Biochemist: The target is the Inhibitor I9 domain-containing protein from Porphyromonas crevioricanis: MAKIHPQLEQLLQTNEAKPMSVLLVMKEDSEVSSLGLQSYKTLTPNVISAILSPQEIRELSKKPEILAIEEDSEVEIL

The starting binder is a nanobody, numbered sequentially: EVQLVESGGGLVQPGGSLRLSCTTSTSVSSAYVLGWYRQAPGKQRELVASILRAGTLNYADSMKGRFTISRDNARNTVFLEMNNLTTEDTAVYYCNAVRDDSRGNVGSYWGQGTQVTVSS

Structural biologist: All structures and outcomes here are computed predictions, untested by experiment.

Biochemist: What does the binder edit S30R do to target engagement?

Structural biologist: Probably nothing, by the prediction. In CDR1, S30 only grazes target E74. Arginine forms a salt bridge with it, and binder Y32 gains a hydrogen bond to target K41, without net benefit. The starting design remains the parent, meaning the best so far.

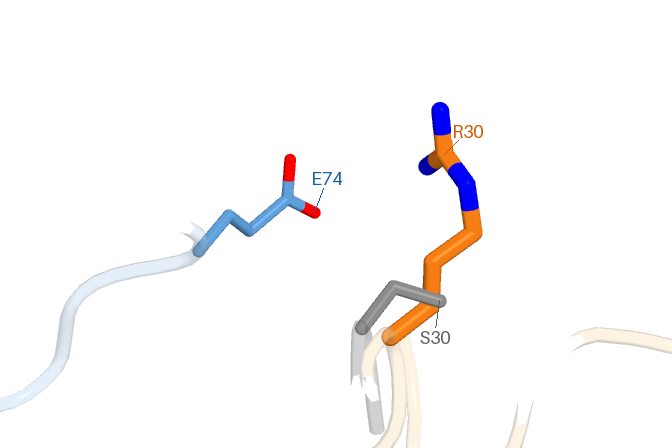
S30R beside target E74, with the old side chain gray, the new one orange and target residues blue. Throughout, dashed lines are the polar contacts of just the one model drawn; a bond that most other predictions lack is treated as absent in the text.

Biochemist: Is L52Y in CDR2 worth making?

Structural biologist: Probably not; predicted binding falls sharply. Leucine nestles against target L23, V25, V47 and E70, a largely hydrophobic patch. The variant has no reliable pose, so I can only infer that tyrosine is too bulky or polar there.

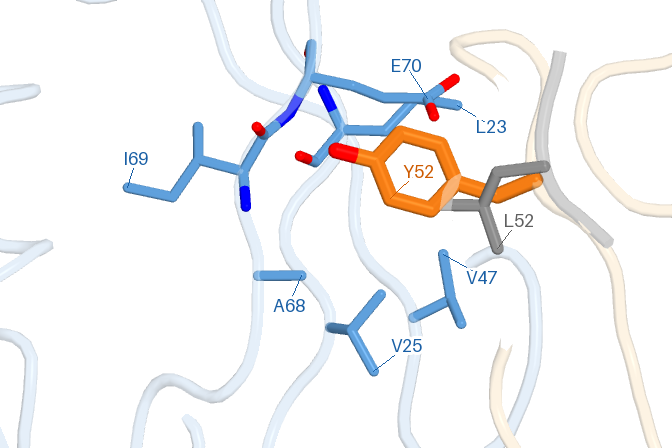
L52Y overlaid on the parent's pose, near target L23, V25, V47 and E70.

Biochemist: Would N58G be a gain or a loss?

Structural biologist: A predicted loss. This CDR2 asparagine rests against target V25, whereas glycine makes no lasting contact. Removing the side chain presumably sacrifices packing and may loosen the backbone.

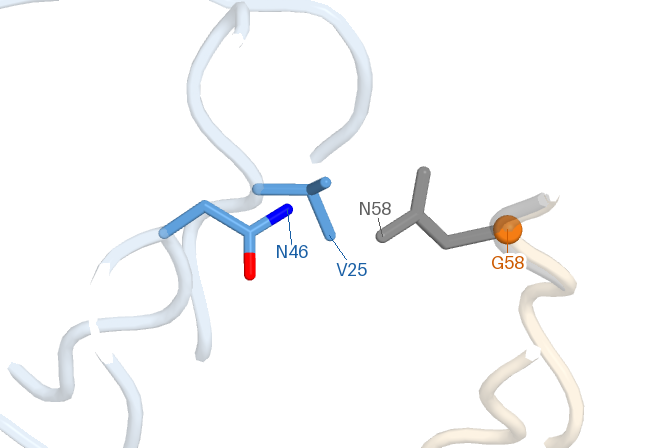
N58G with target V25 and N46.

Biochemist: Would Y32L hurt how the binder sticks?

Structural biologist: No, little effect is expected, so the parent stays. In CDR1, tyrosine lies against target L43 and D72. Leucine keeps only L43, while binder G104 gains a backbone hydrogen bond to target K41. The aromatic ring seems dispensable.

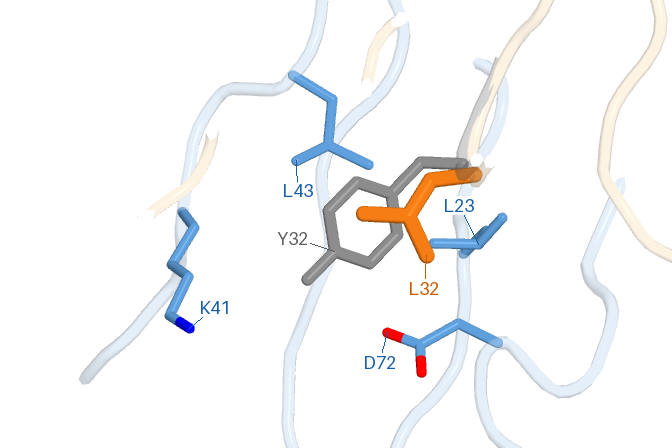
Y32L with target L43, D72 and K41.

Biochemist: Does R53K increase binding, decrease it or leave it unchanged?

Structural biologist: Predicted binding increases, making this the new parent. Both residues give CDR2 a backbone hydrogen bond to target E70 and a salt bridge to D72. Lysine actually gives up arginine's packing against target S73 and E74, so the contacts don't explain the gain.

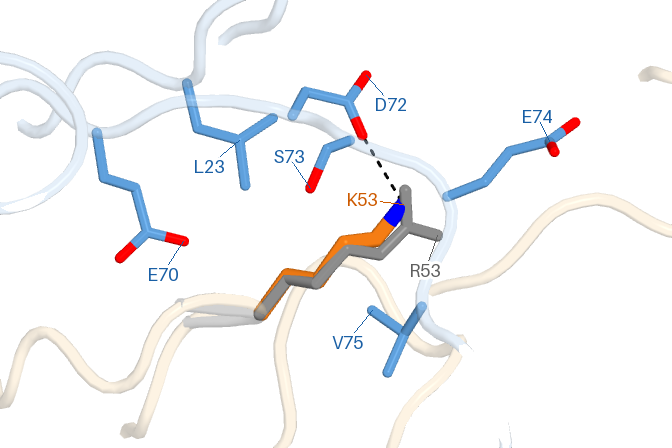
R53K with target E70, D72, S73 and E74.

Biochemist: What do you predict for N58Y?

Structural biologist: Probably stronger engagement, and we carry it forward. In this parent, asparagine just brushes target V25 and N46. Tyrosine lies against V25, E28 and L67 and hydrogen-bonds to E28. Its ring likely covers hydrophobic surface that asparagine cannot reach.

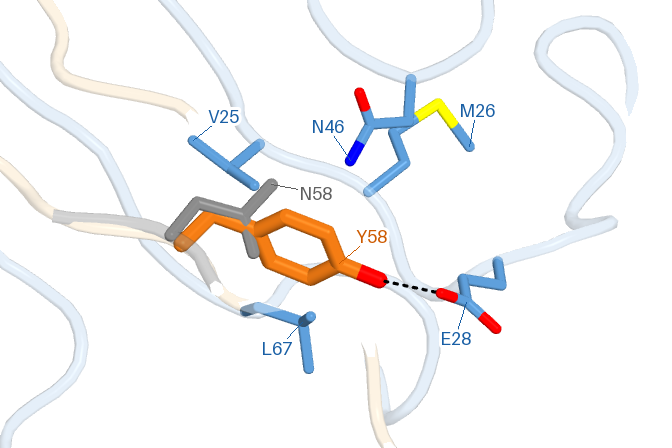
N58Y with target V25, E28, N46 and L67.

Biochemist: Is Y32R worth it?

Structural biologist: Not for binding; no change is expected, and the parent stays. Tyrosine touches target L23, L43 and D72. Arginine retains L43, hydrogen-bonds to S49 and forms a salt bridge with D72. But binder K53 loses its own bridge to D72, so the exchange may simply break even.

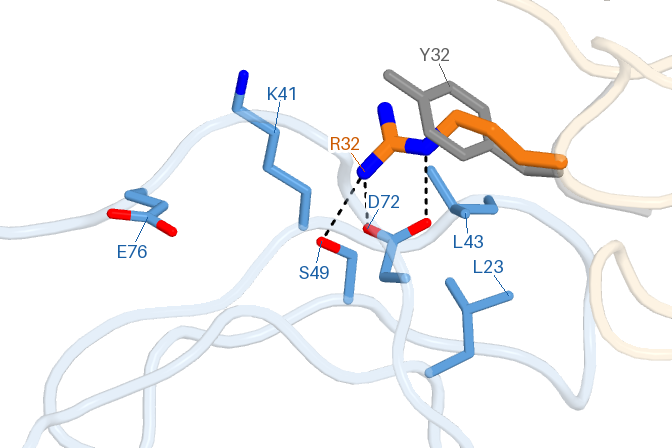
Y32R with target L23, L43, S49 and D72.

Biochemist: Is A54Q a gain or a loss?

Structural biologist: Neither, in the model, so we keep alanine. Both residues sit against target H5 and E70 and hydrogen-bond to them through backbone atoms. The longer side chain finds no new partner for CDR2.

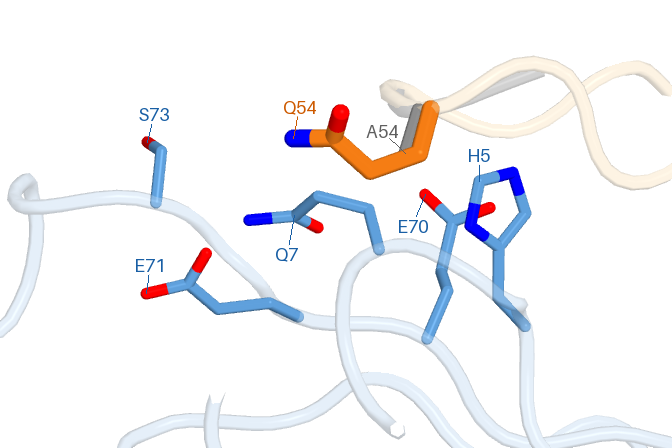
A54Q with target H5 and E70.

Biochemist: Would A54H+V98Y hurt?

Structural biologist: Yes, it's predicted to hurt badly. Histidine keeps alanine's contacts and adds hydrogen bonds to target Q7 and S73. In CDR3, tyrosine preserves valine's contact with target L43 and hydrogen-bonds to K41. Other contacts appear too, but binder V33 leaves target L43, and binder Y58 loses its hydrogen bond to target E28. The added bulk may shift the fit, though neither edit can be blamed individually.

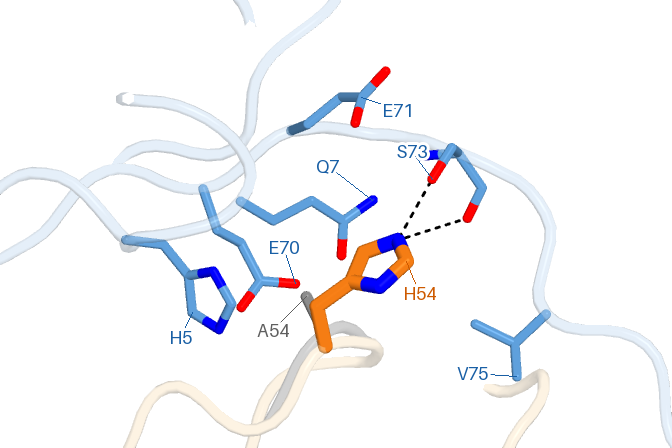
A54H with target H5, Q7, E70 and S73.

Biochemist: How would you classify binding after D100R?

Structural biologist: Decreased, in the prediction. Neither side chain at this CDR3 position holds a steady contact with the target, and binder V106 even gains one with target K41. The contacts leave the drop unexplained.

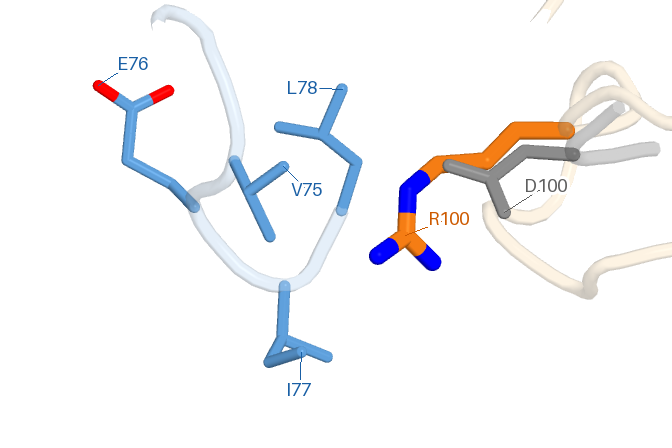
D100R with target V75, E76, I77 and L78.

Biochemist: What follows from K53Y?

Structural biologist: Probably weaker engagement, the model says. In this parent, lysine forms salt bridges with target D72 and E74. Tyrosine keeps the backbone hydrogen bond to E70 and leans on D72 and S73, but packing apparently cannot replace the charge pairing here.

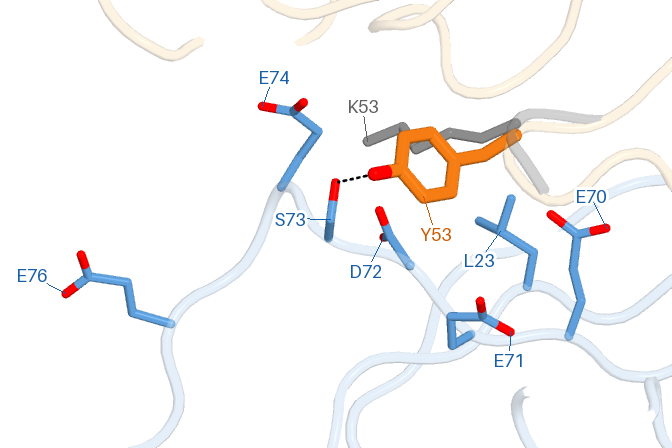
K53Y with target E70, D72, S73 and E74.

Biochemist: Is G55S+V106S worth trying?

Structural biologist: Probably not; binding is predicted to fall. At CDR2 position 55, either residue only skims target E70. In CDR3, serine loses valine's hydrophobic contact with target L43. That is a plausible cause, but replacing glycine could also strain CDR2, and the pair doesn't separate them.

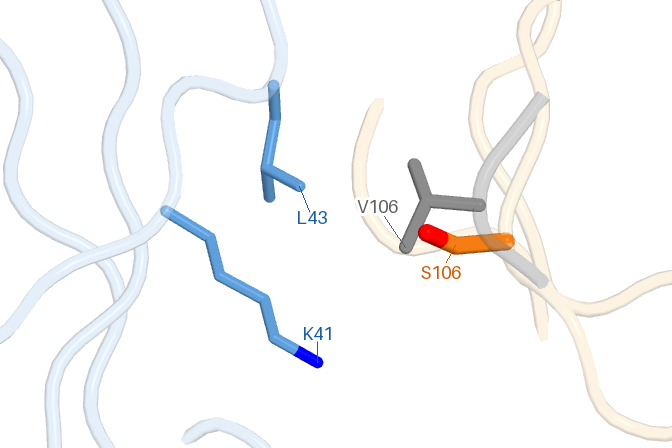
V106S with target K41 and L43.

Biochemist: And L52K, gain or loss?

Structural biologist: A large predicted loss. As with tyrosine, no dependable pose emerges. Lysine might seem suited to target E70, but it would also put a charge against L23, V25 and V47. Both substitutions suggest this patch needs a compact, nonpolar side chain.

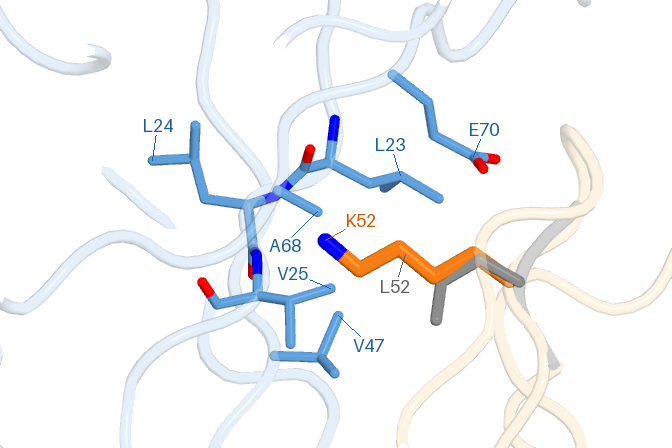
L52K overlaid on the parent's pose, near target L23, V25, V47 and E70.

Biochemist: Would Y32R+D100R hurt?

Structural biologist: No, it's predicted to help, and it becomes the parent. R32 again contacts target L43, S49 and D72, while binder K53 loses its D72 bridge. Position 100, previously unengaged, now forms salt bridges with target D72 and E74 and hydrogen-bonds to the backbone of D72 and S73. Binder S30, Y37 and Y58 also gain packing, though V33 leaves target L43. On the same parent, Y32R alone is neutral and D100R alone is unfavorable, so the gain needs both. Perhaps replacing tyrosine lets R100 reach the acidic loop.

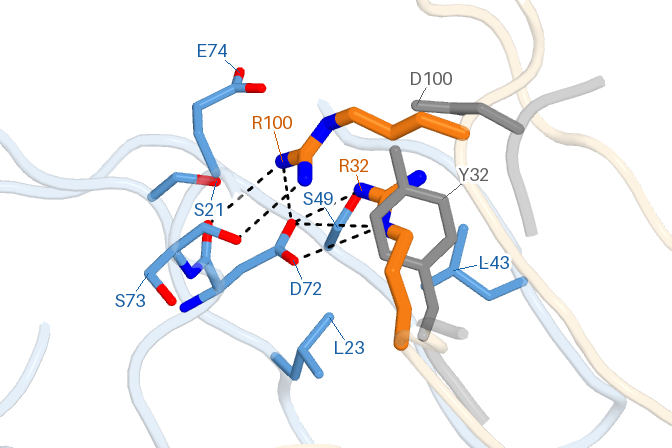
Y32R+D100R with target L43, S49, D72, S73 and E74.

Biochemist: Is binding increased, decreased or unchanged with R32E?

Structural biologist: Decreased, by the prediction. Glutamate rests against target L23, L43 and D72, but loses arginine's S49 hydrogen bond and swaps attraction to D72 for likely repulsion. Binder K53 regains its D72 bridge and R100 picks up target S49, evidently without compensating.

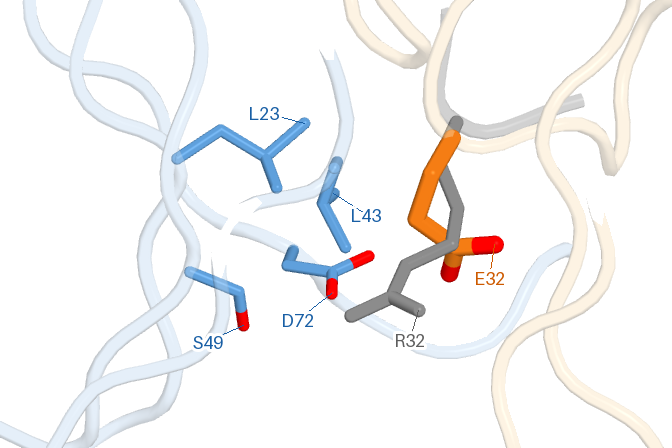
R32E with target L23, L43, S49 and D72.

Biochemist: What do you expect from S30Q+T56I?

Structural biologist: Probably weaker engagement, as modelled. Position 30 moves from target E76 to I77. In CDR2, isoleucine packs against target H5, A68, I69 and E70 and keeps the backbone hydrogen bond to E70, but lacks threonine's hydroxyl for the second one. Binder R100 also loses its bonds to target D72 and S73. Those polar losses may outweigh the packing, though either edit could be responsible.

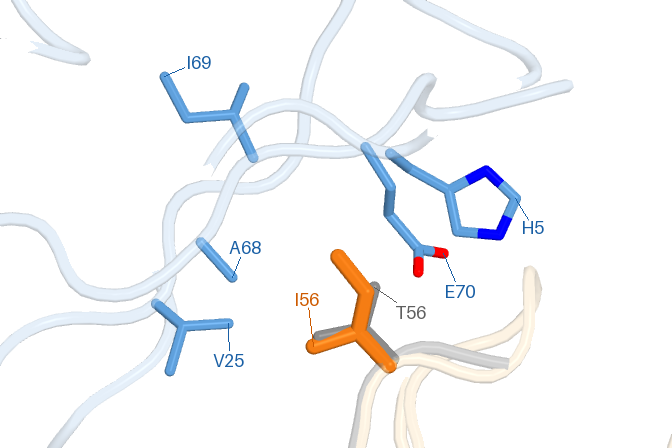
T56I with target H5, A68, I69 and E70.

Biochemist: Is K53L+N105Q worthwhile?

Structural biologist: Not for binding; no change is expected, so the parent stands. Leucine keeps the backbone hydrogen bond to target E70 and trades lysine's bond to S73 for packing along D72, S73 and E74. In CDR3, position 105 loses a faint contact with target K41. Binder R100 loses its bonds to target D72, while V33 regains target L43. Lysine has no salt bridge in this parent, which may make it easier to replace.

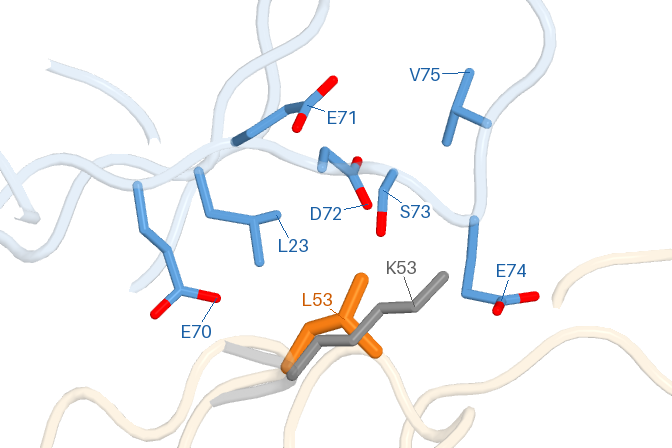
K53L with target E70, D72, S73 and E74.

Biochemist: Would Y58T be a gain or a loss?

Structural biologist: A large loss is predicted. Tyrosine here spans target V25, N46 and L67, while threonine reaches only V25. Binder D61 also loses its backbone hydrogen bond to target E28, and binder R100 its bonds to target D72. Together with glycine and asparagine, this suggests that the site rewards a large ring.

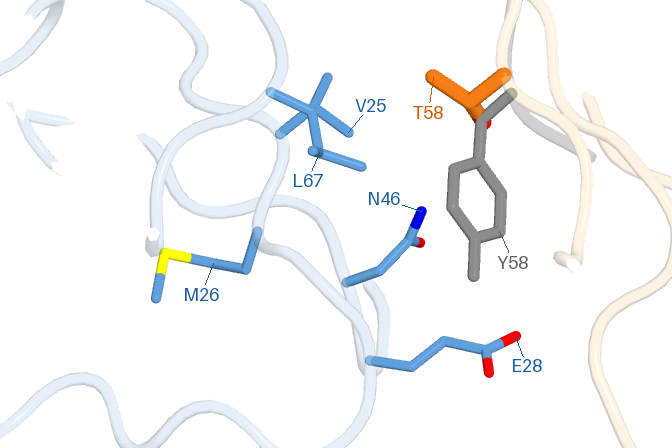
Y58T with target V25, E28, N46 and L67.

Biochemist: Which design comes out best overall?

Structural biologist: The one carrying Y32R+R53K+N58Y+D100R. Its predicted binding is far better than the starting design's, and its interface is modelled with confidence.

Its sequence is: EVQLVESGGGLVQPGGSLRLSCTTSTSVSSARVLGWYRQAPGKQRELVASILKAGTLYYADSMKGRFTISRDNARNTVFLEMNNLTTEDTAVYYCNAVRRDSRGNVGSYWGQGTQVTVSS

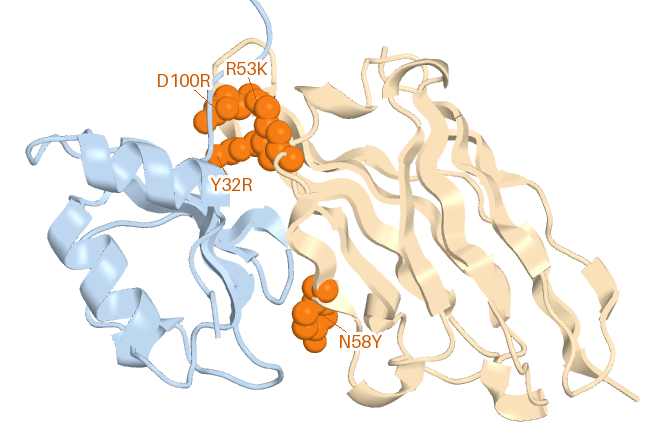
The final complex, with the target pale blue, the binder pale orange and side chains that differ from the start as orange spheres.

Biochemist: So what does this target want from a binder?

Structural biologist: The predictions favor hydrophobic cover over its strands and positive charge beside its acidic loop. Binder position 52 wants a compact nonpolar residue, leucine, against target L23, V25 and V47. Position 58 wants a large aromatic, tyrosine, across target V25 and L67. Binder V98 and V106 cover target L43, and V33 meets target T44 and V47.

Binder positions 53, 54 and 56 hold target E70 through backbone hydrogen bonds, with T56 adding another. Lysine is favored at 53 and alanine suffices at 54. Arginines at 32 and 100 work as a pair around target D72 and E74.

The predictions argue against tyrosine or lysine at binder position 52, small residues at 58, negative charge at 32, tyrosine at 53, and R100 alongside Y32. They also disfavor enlarging 54 and 98 together, and the paired changes at 55 and 106 or at 30 and 56. An added salt bridge or hydrogen bond is best judged by what the rest of the interface gives up for it.